User: The target is a TetR family transcriptional regulator from Clostridium.

Target sequence: MNKNDKRYIQTEELILKVFYDLVYEKGFDRVTVKDITKDAGISRGAFYIHYEDKYDLLSHCENTALNELKLISYDMNKLENAPSEEDFKYFFTKIICYYRDNYKLAKSLLDENRNSELQEWIKNNLGNNIFNFYCKITGKDKLPISREYLSSYLYYAHLGIISEWFNCGMKEPPEKIAEIITKLSFNGVFNL

Starting nanobody sequence: QVQLQESGGGLVQAGGSLRLSCAASGRTNLLQMMGWFRKAPGKEREFVAAIDTVKSNTYYADSVKGRFAFSRDNAKNTVYLQMNSLKPEDTAVYYCVASDLLPYDLALPDQYQYWGQGTQVTVSS

Here is the predicted structure of the unmutated complex.
Amino acid sequence: MNKNDKRYIQTEELILKVFYDLVYEKGFDRVTVKDITKDAGISRGAFYIHYEDKYDLLSHCENTALNELKLISYDMNKLENAPSEEDFKYFFTKIICYYRDNYKLAKSLLDENRNSELQEWIKNNLGNNIFNFYCKITGKDKLPISREYLSSYLYYAHLGIISEWFNCGMKEPPEKIAEIITKLSFNGVFNL
Amino acid sequence: QVQLQESGGGLVQAGGSLRLSCAASGRTNLLQMMGWFRKAPGKEREFVAAIDTVKSNTYYADSVKGRFAFSRDNAKNTVYLQMNSLKPEDTAVYYCVASDLLPYDLALPDQYQYWGQGTQVTVSS
């Protein structure tokens, strides 16, 4: 089937919307292809034109998220100078906006304490971005601390703030969450 | 995990051309950079060229700029290095390299997690 066909695209969007709702309601492990086809009002044959199974569908969603995060990370690293505090807040606002716009899937992918390839990539990429900025700012080629500890610290601090925001119903706008992340990252708790 | 397989090396006369290929397999959607390094006898590994997988921007060492052209075929997860106007000093083992992370310095071998086996390029005078 031609993947540029309007009917193909509309069915794919419907599958994704239904999948996001089901994953949000009962978690990925309890979602079945039957659940998806029933709620989407499509045949199993129509589903299998798009995806082999629910794991293939999840992998597609993960790759979509990966591509969006790659673009944001690329643009921040492409800055001529090391990012200012305001630049950091701007790019993190874009990341938080992405999580807000896709919160049903994002909550599942981030909240389940899974050692997925996406989670590992996010952790390593966040650490790498900070390392690159450190090198630009200082002219040095080494961090004064373990890169592994830095990557883990940043990832779980980030995850903790976003998870709390999700659990409280996303009351604050993305810019405010990005500001909190930025202030903690640049100043620490005692210099807010 | 990513595996890289080079091909296209060989013997060529000075002024000639060769086209190197590198096929990537495995979890290639994680990659942010692909490139080529070379090692001549008695010399350190030297950066040749790179391409980012995000916007397909290309980067070249000064010694090959204008002579080498790097391209990527996303559908086949394959990158190509067209090497024109070859010189005897281009003689080396050429390694395909890749990274899950954006390197802060493209010339540093430690910035690349994945390395191919290498393919010999010999340019005779």

Every structure and binding outcome here comes from prediction, not measurement.

The first step mutates the binder with Arg27Gly and Tyr59Phe. Is predicted binding weaker or stronger?

Model: Neither, so the starting design remains the reference, the best design so far. Arg27 in CDR1 gives up a salt bridge to the target's Glu117, and position 59 in CDR2 loses a glancing contact with the target's Tyr74. The binder also adopts a different pose, so this says little about the salt bridge's value in the original one.

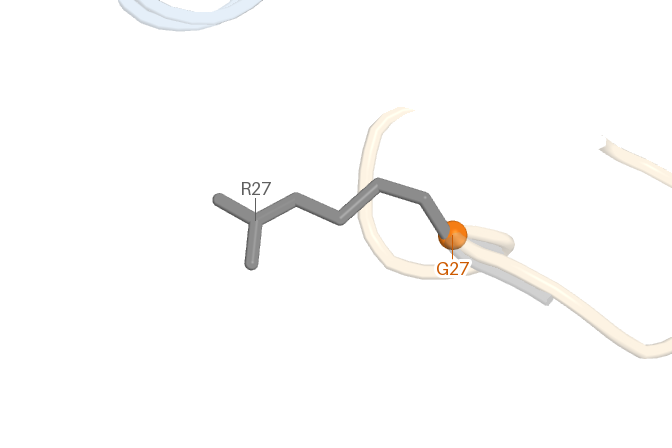
Arg27Gly, with the old binder overlaid on the new pose, the old side chain gray and the new one orange; target residues, blue in close-ups, are too distant to appear. Only one of the repeated predictions is pictured each time, with dashes for its possible hydrogen bonds; the discussion ignores those that don't recur across predictions.

User: How does Leu101Val change binding?

Model: It erodes predicted binding. Leu101 in CDR3 rests against the target's Asn124 and Asn128. The shorter, beta-branched valine may not reach them as well, though the variant has no reliable pose to confirm this.

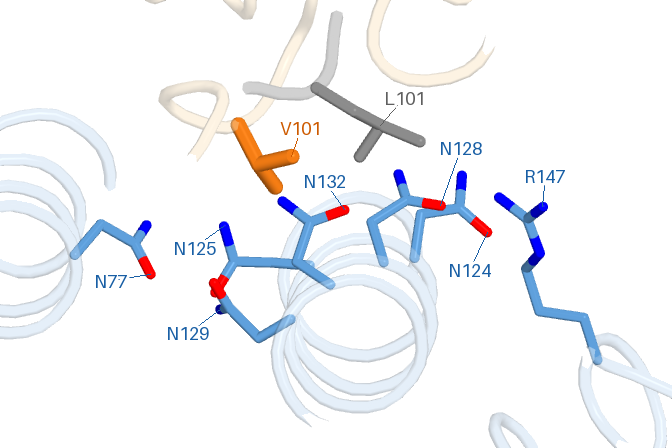
Leu101Val, with target residues including Asn124, Asn125 and Asn128.

User: Does Asn29Ser make the binder stickier?

Model: No, it is predicted to be about equally sticky, and the reference stays. Serine keeps this CDR1 position's hydrogen bond to the target's Asn63 and its backbone bond to the target's Lys70. Packing against target Leu66 disappears, apparently at little cost.

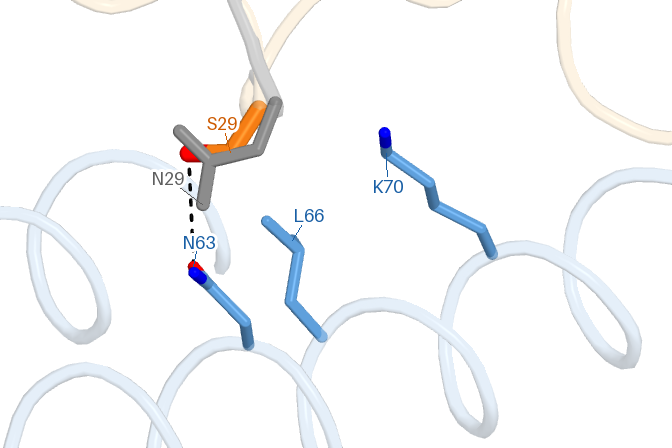
Asn29Ser beside the target's Asn63, Leu66 and Lys70.

User: Weaker or stronger with Leu31Tyr?

Model: Far weaker, by prediction. Leu31 in CDR1 makes a backbone hydrogen bond with the target's Lys70, and the variant cannot be placed with confidence. Tyrosine could in principle make the same bond, so the contacts do not explain the loss.

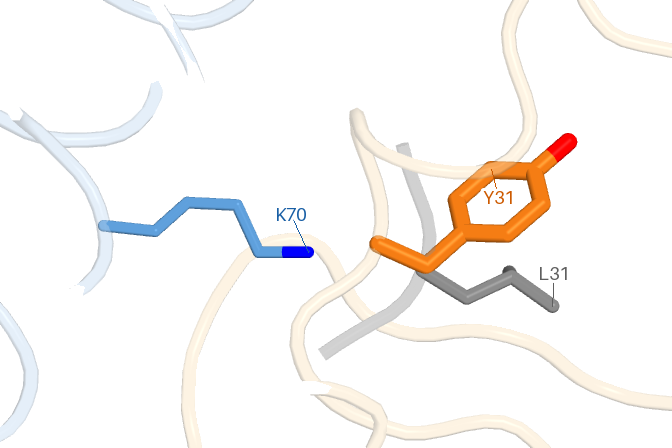
Leu31Tyr beside the target's Lys70.

User: What do Leu101Ser and Leu102Met do together?

Model: They sharply erode predicted binding and leave the pose uncertain. In the reference, Leu101 lies against the target's Asn124 and Asn128, while Leu102 touches the target's Tyr74 and Asn77 and forms backbone hydrogen bonds with its Asn128 and Asn132. A small polar residue next to a flexible one may loosen this stretch of CDR3, but their effects cannot be separated.

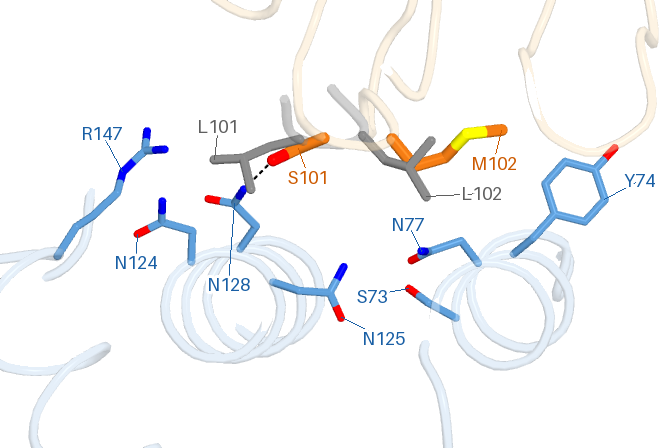
Leu101Ser and Leu102Met, with target residues including Tyr74, Asn77, Asn124 and Asn128.

User: Is the binder stickier with Asp52Ser and Tyr104Leu?

Model: No, it is predicted to be far less sticky. Asp52 in CDR2 touches and hydrogen-bonds to the target's Tyr74, and Tyr104 in CDR3 spreads across the target's Phe131, Asn132, Cys135 and Asp141. Both replacements are smaller and may fall short of these partners, but no dependable pose shows what happens.

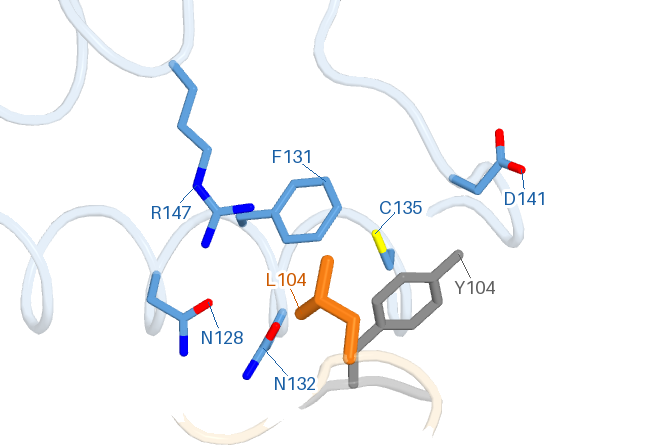
Tyr104Leu overlaid on the reference pose, near target residues including Phe131, Asn132, Cys135 and Asp141.

User: Do Arg27Lys and Val54Pro make binding weaker or stronger?

Model: Weaker in the prediction, with no trustworthy pose. Lysine keeps the charge that pairs Arg27 with the target's Glu117, though with different geometry. Proline could distort CDR2 where Val54 meets the target's Leu71 and Tyr74. Either mutation might be responsible.

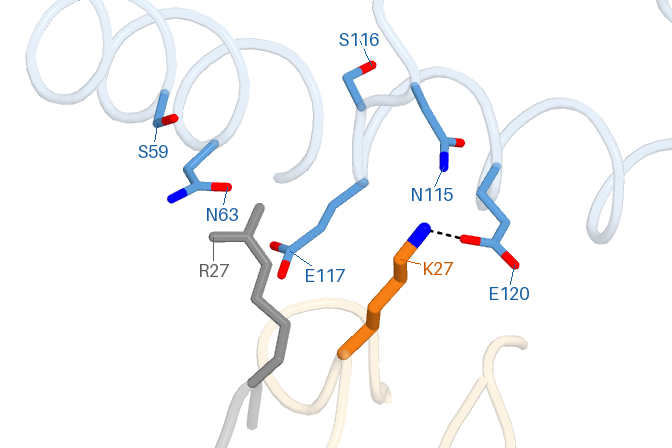
Arg27Lys, with target residues including Asn63, Glu117 and Glu120.

User: Briefly, how do Lys55Glu and Leu101Gly affect binding?

Model: They erode it, according to the model. Lys55 in CDR2 forms a salt bridge with the target's Asp75 but sits near its like-charged Lys78. Glutamate pairs with that lysine instead and hydrogen-bonds to the target's Tyr74, while Gly101 has no lasting target contact.

The pose shifts, too: the binder's Leu102 loses its backbone bond to target Asn128, and its Tyr104 trades target Phe131 and Asp141 for Lys136. A looser CDR3 may outweigh a reasonable charge swap, but neither mutation is tested alone.

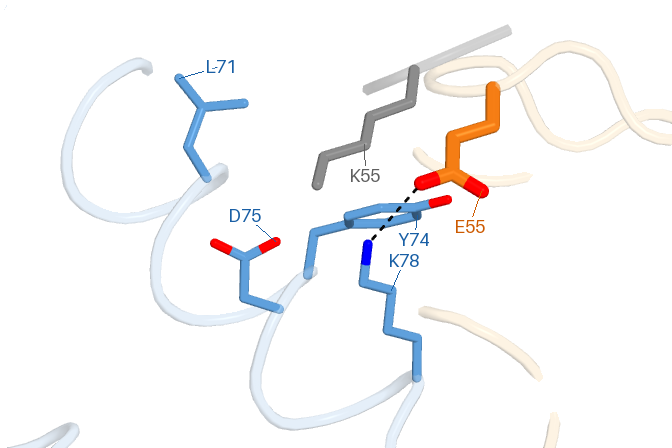
Lys55Glu among the target's Leu71, Tyr74, Asp75 and Lys78.

User: Do Arg27His and Tyr104Ile make it stickier?

Model: No, much less sticky in the prediction, and the pose is unresolved. Histidine is mostly uncharged and would probably weaken the pairing with the target's Glu117. Isoleucine lacks the broad ring that Tyr104 lays against the target around Phe131 and Cys135. Each one's share of the loss is unknown.

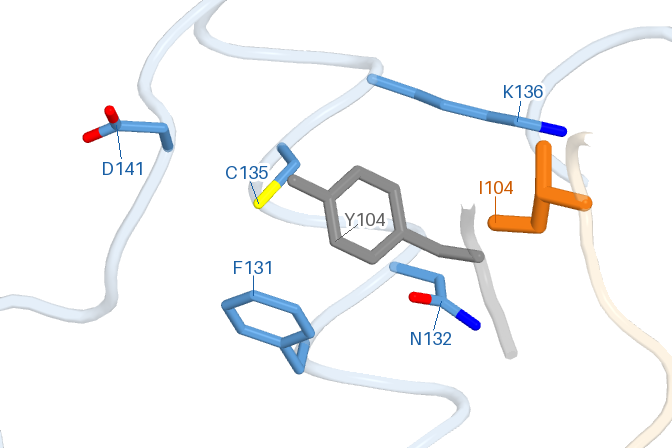
Tyr104Ile, with target residues including Phe131, Asn132 and Cys135.

User: Is the binder with Val54Met weaker or stronger?

Model: Its computed binding is far weaker. Val54 sits against the target's Leu71 and Tyr74, whereas the variant finds no convincing placement. Methionine is also hydrophobic, which suggests that valine's compact shape matters here.

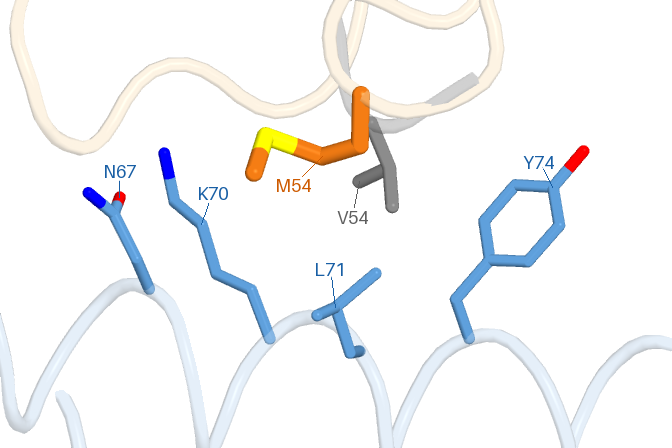
Val54Met overlaid on the reference pose, beside the target's Asn67, Lys70, Leu71 and Tyr74.

User: What does Lys55Asn do to binding?

Model: It greatly erodes predicted binding. Lys55 lies along the target's Tyr74 and pairs with its Asp75. Short, neutral asparagine cannot form that salt bridge and offers less packing surface, a plausible explanation although the new pose is uncertain.

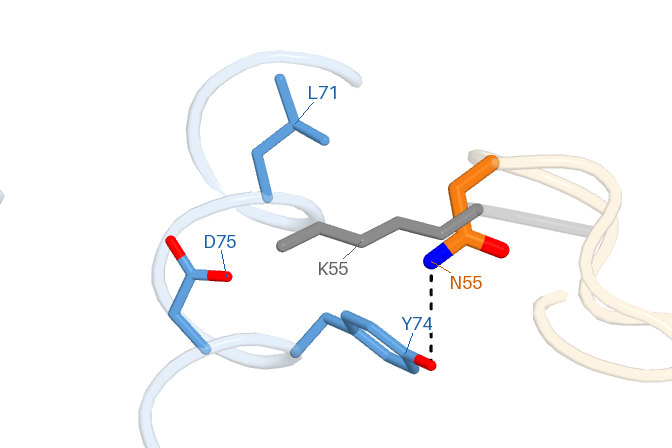
Lys55Asn beside the target's Leu71, Tyr74 and Asp75.

User: Does combining Asn29Ser with Gln32Phe make the binder stickier?

Model: Yes, it is predicted to be stickier, and both mutations enter the reference. Gln32 in CDR1 hydrogen-bonds to the target's Asn125; phenylalanine instead nestles against the target's Lys70, Ser73 and Trp121. Ser29 retains only the backbone bond to that lysine. Elsewhere, the binder's Val54 gains contact with target Lys70, and its Asp100 gains a backbone bond to target Trp121.

Since Asn29Ser alone changes little, the gain probably comes from Phe32, whose ring suits the nonpolar surfaces of a tryptophan and a lysine's carbon chain.

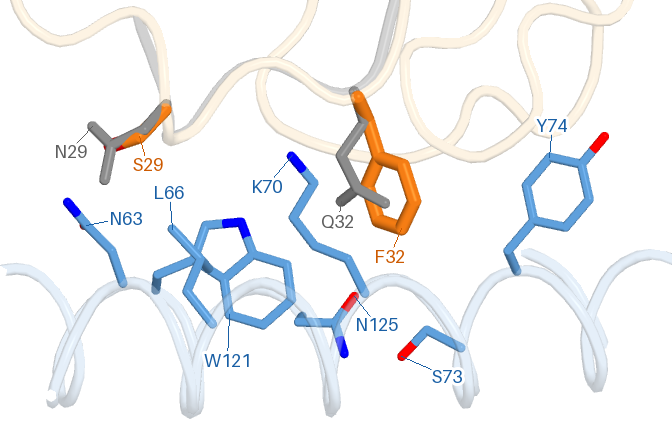
Asn29Ser and Gln32Phe, with target residues including Lys70, Ser73, Trp121 and Asn125.

User: Against this reference, is Asp52Leu weaker or stronger?

Model: Weaker, as modelled. Leucine still touches the target's Tyr74 but cannot hydrogen-bond to it as aspartate does. Other contacts rearrange: the binder's Val54 leaves that tyrosine, its Arg27 and Leu30 lose target Asn63 and Leu66 respectively, and its Lys55 approaches the target's like-charged Lys78. Packing alone seems insufficient at position 52.

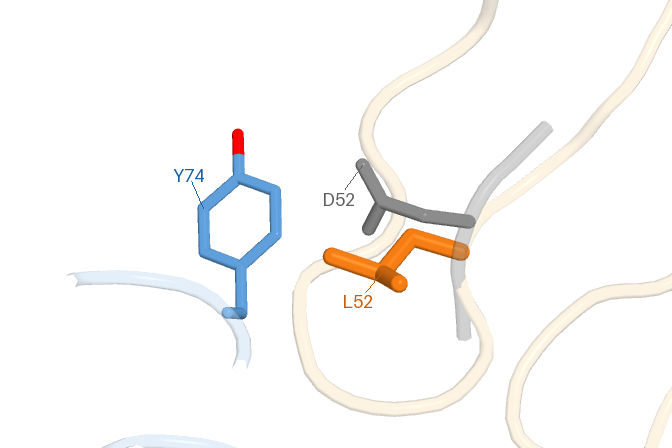
Asp52Leu beside the target's Tyr74.

User: How does Asn57Trp change binding?

Model: It severely erodes predicted binding. Asn57 in CDR2 hydrogen-bonds to the target's Tyr74, while tryptophan only leans against it. The binder also loses Val54's contact with target Lys70 and Asp100's backbone bond to target Trp121. The large ring may both remove a useful polar contact and displace its surroundings.

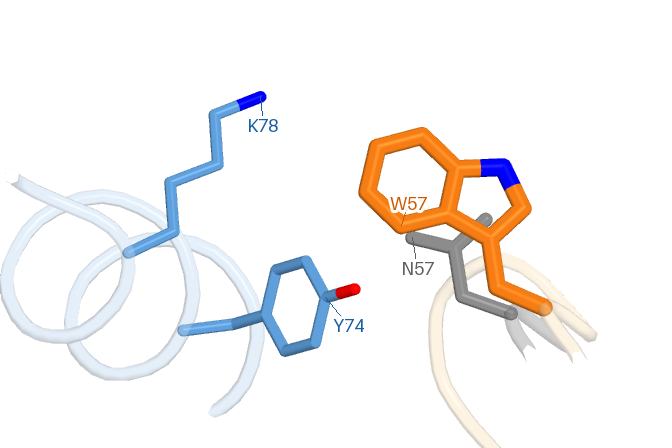
Asn57Trp beside the target's Tyr74 and Lys78.

User: Does Leu30Phe make the binder stickier?

Model: Yes, stickier by prediction, and Phe30 joins the reference. Leu30 in CDR1 touches the target's Leu66 and Trp121; phenylalanine keeps both and also reaches the target's Glu117 and Leu118. The broader ring probably fills this largely hydrophobic patch better, even though the binder's Arg27 loses a hydrogen bond to target Asn63.

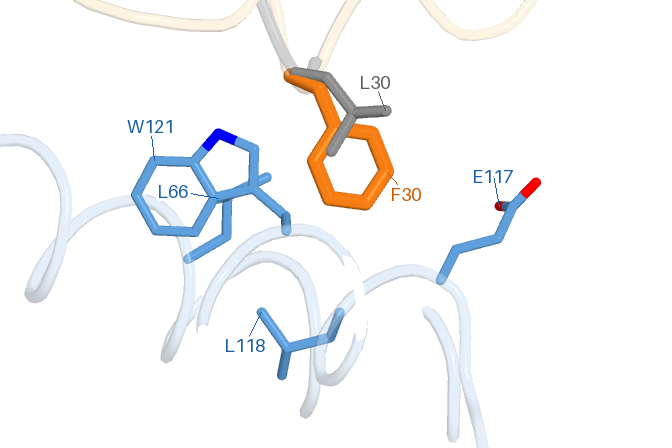
Leu30Phe among the target's Leu66, Glu117, Leu118 and Trp121.

User: Weaker or stronger with Phe30Glu and Tyr104Leu?

Model: Predicted binding is weaker. Glu30 touches the target's Trp121 and forms a backbone bond with it, but abandons the target's Leu66 and Leu118 and brings negative charge near its Glu117. Leu104 exchanges target Phe131 for Lys136, and the binder's Asp100 loses its backbone bond to target Trp121. Charge repulsion and lost aromatic packing could both contribute.

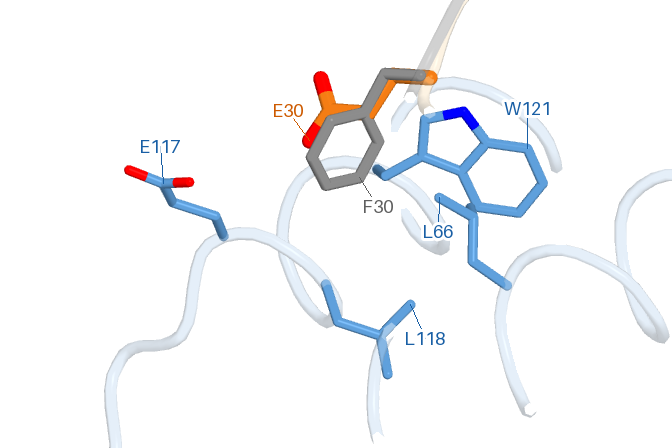
Phe30Glu among the target's Leu66, Glu117, Leu118 and Trp121.

User: What is the effect of Phe32Met with Leu101Tyr?

Model: They boost predicted binding, and both are carried into the reference. Met32 keeps contact with the target's Lys70 and Trp121 while letting go of its Ser73 and Tyr74. Tyr101 preserves leucine's packing against the target's Asn124, Asn125 and Asn128, adds a hydrogen bond to Asn124, and reaches Trp121. A ring with a polar tip seems well suited to this mixed surface, although the gain can only be assigned to the pair.

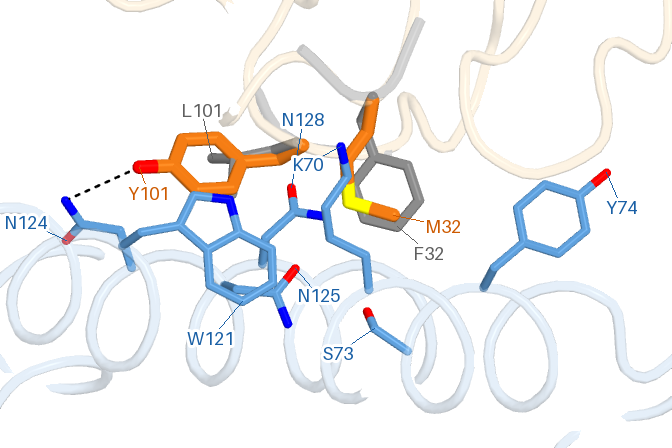
Phe32Met and Leu101Tyr, with target residues including Lys70, Trp121, Asn124 and Asn128.

User: Is the binder stickier with Phe30Met?

Model: No, it is predicted to be less sticky, so Phe30 stays. Methionine gains a backbone bond to the target's Trp121 but no longer reaches its Leu118. The binder's Tyr101 also loses target Trp121 and Asn124, while its Asp100 gains a backbone bond to target Asn125. The ring at position 30 may therefore help seat CDR3 as well as CDR1.

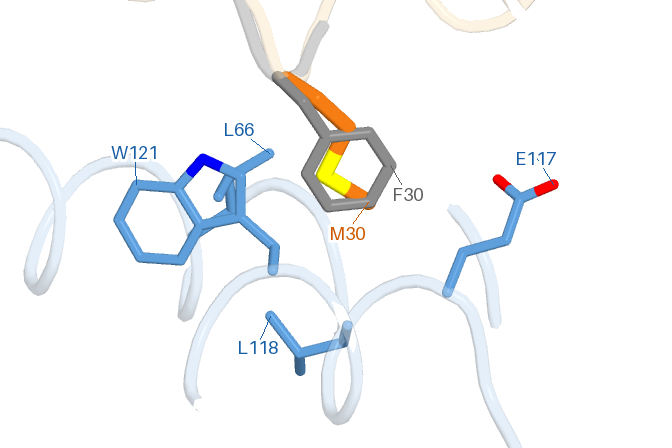
Phe30Met among the target's Leu66, Glu117, Leu118 and Trp121.

User: Which design is best overall, and what does this target want from a binder?

Model: The best design carries Asn29Ser, Leu30Phe, Gln32Met and Leu101Tyr. It is predicted to bind far better than the start, with a confidently modelled interface.

Final sequence: QVQLQESGGGLVQAGGSLRLSCAASGRTSFLMMMGWFRKAPGKEREFVAAIDTVKSNTYYADSVKGRFAFSRDNAKNTVYLQMNSLKPEDTAVYYCVASDYLPYDLALPDQYQYWGQGTQVTVSS

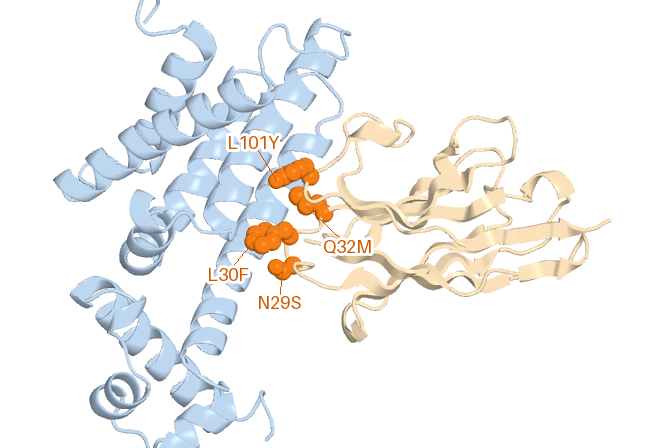
The final complex, with the target pale blue, the binder pale orange and side chains that differ from the start as orange spheres.

The predictions favor covering the target's Trp121 and its helical surroundings with nonpolar surface. On the binder, that means phenylalanine at 30, a hydrophobic residue at 32 and tyrosine at 101, which is tested only alongside Met32. Binder positions 29 and 31 add backbone bonds to the target's Lys70, and 29 accepts either asparagine or serine.

Around the target's Tyr74, they favor the original CDR2: small hydrogen-bonding side chains at 52 and 57, compact valine at 54, and lysine at 55 to pair with the target's Asp75. They also favor keeping Leu102 and Tyr104 in CDR3 against the target near Asn132, though that evidence comes only from paired mutations.

The predictions disfavor replacing the binder's Asp52 or Asn57 with hydrophobic side chains, enlarging Leu31 or Val54, shortening Lys55 to a neutral residue, shrinking position 101, or giving up the aromatic ring at 30.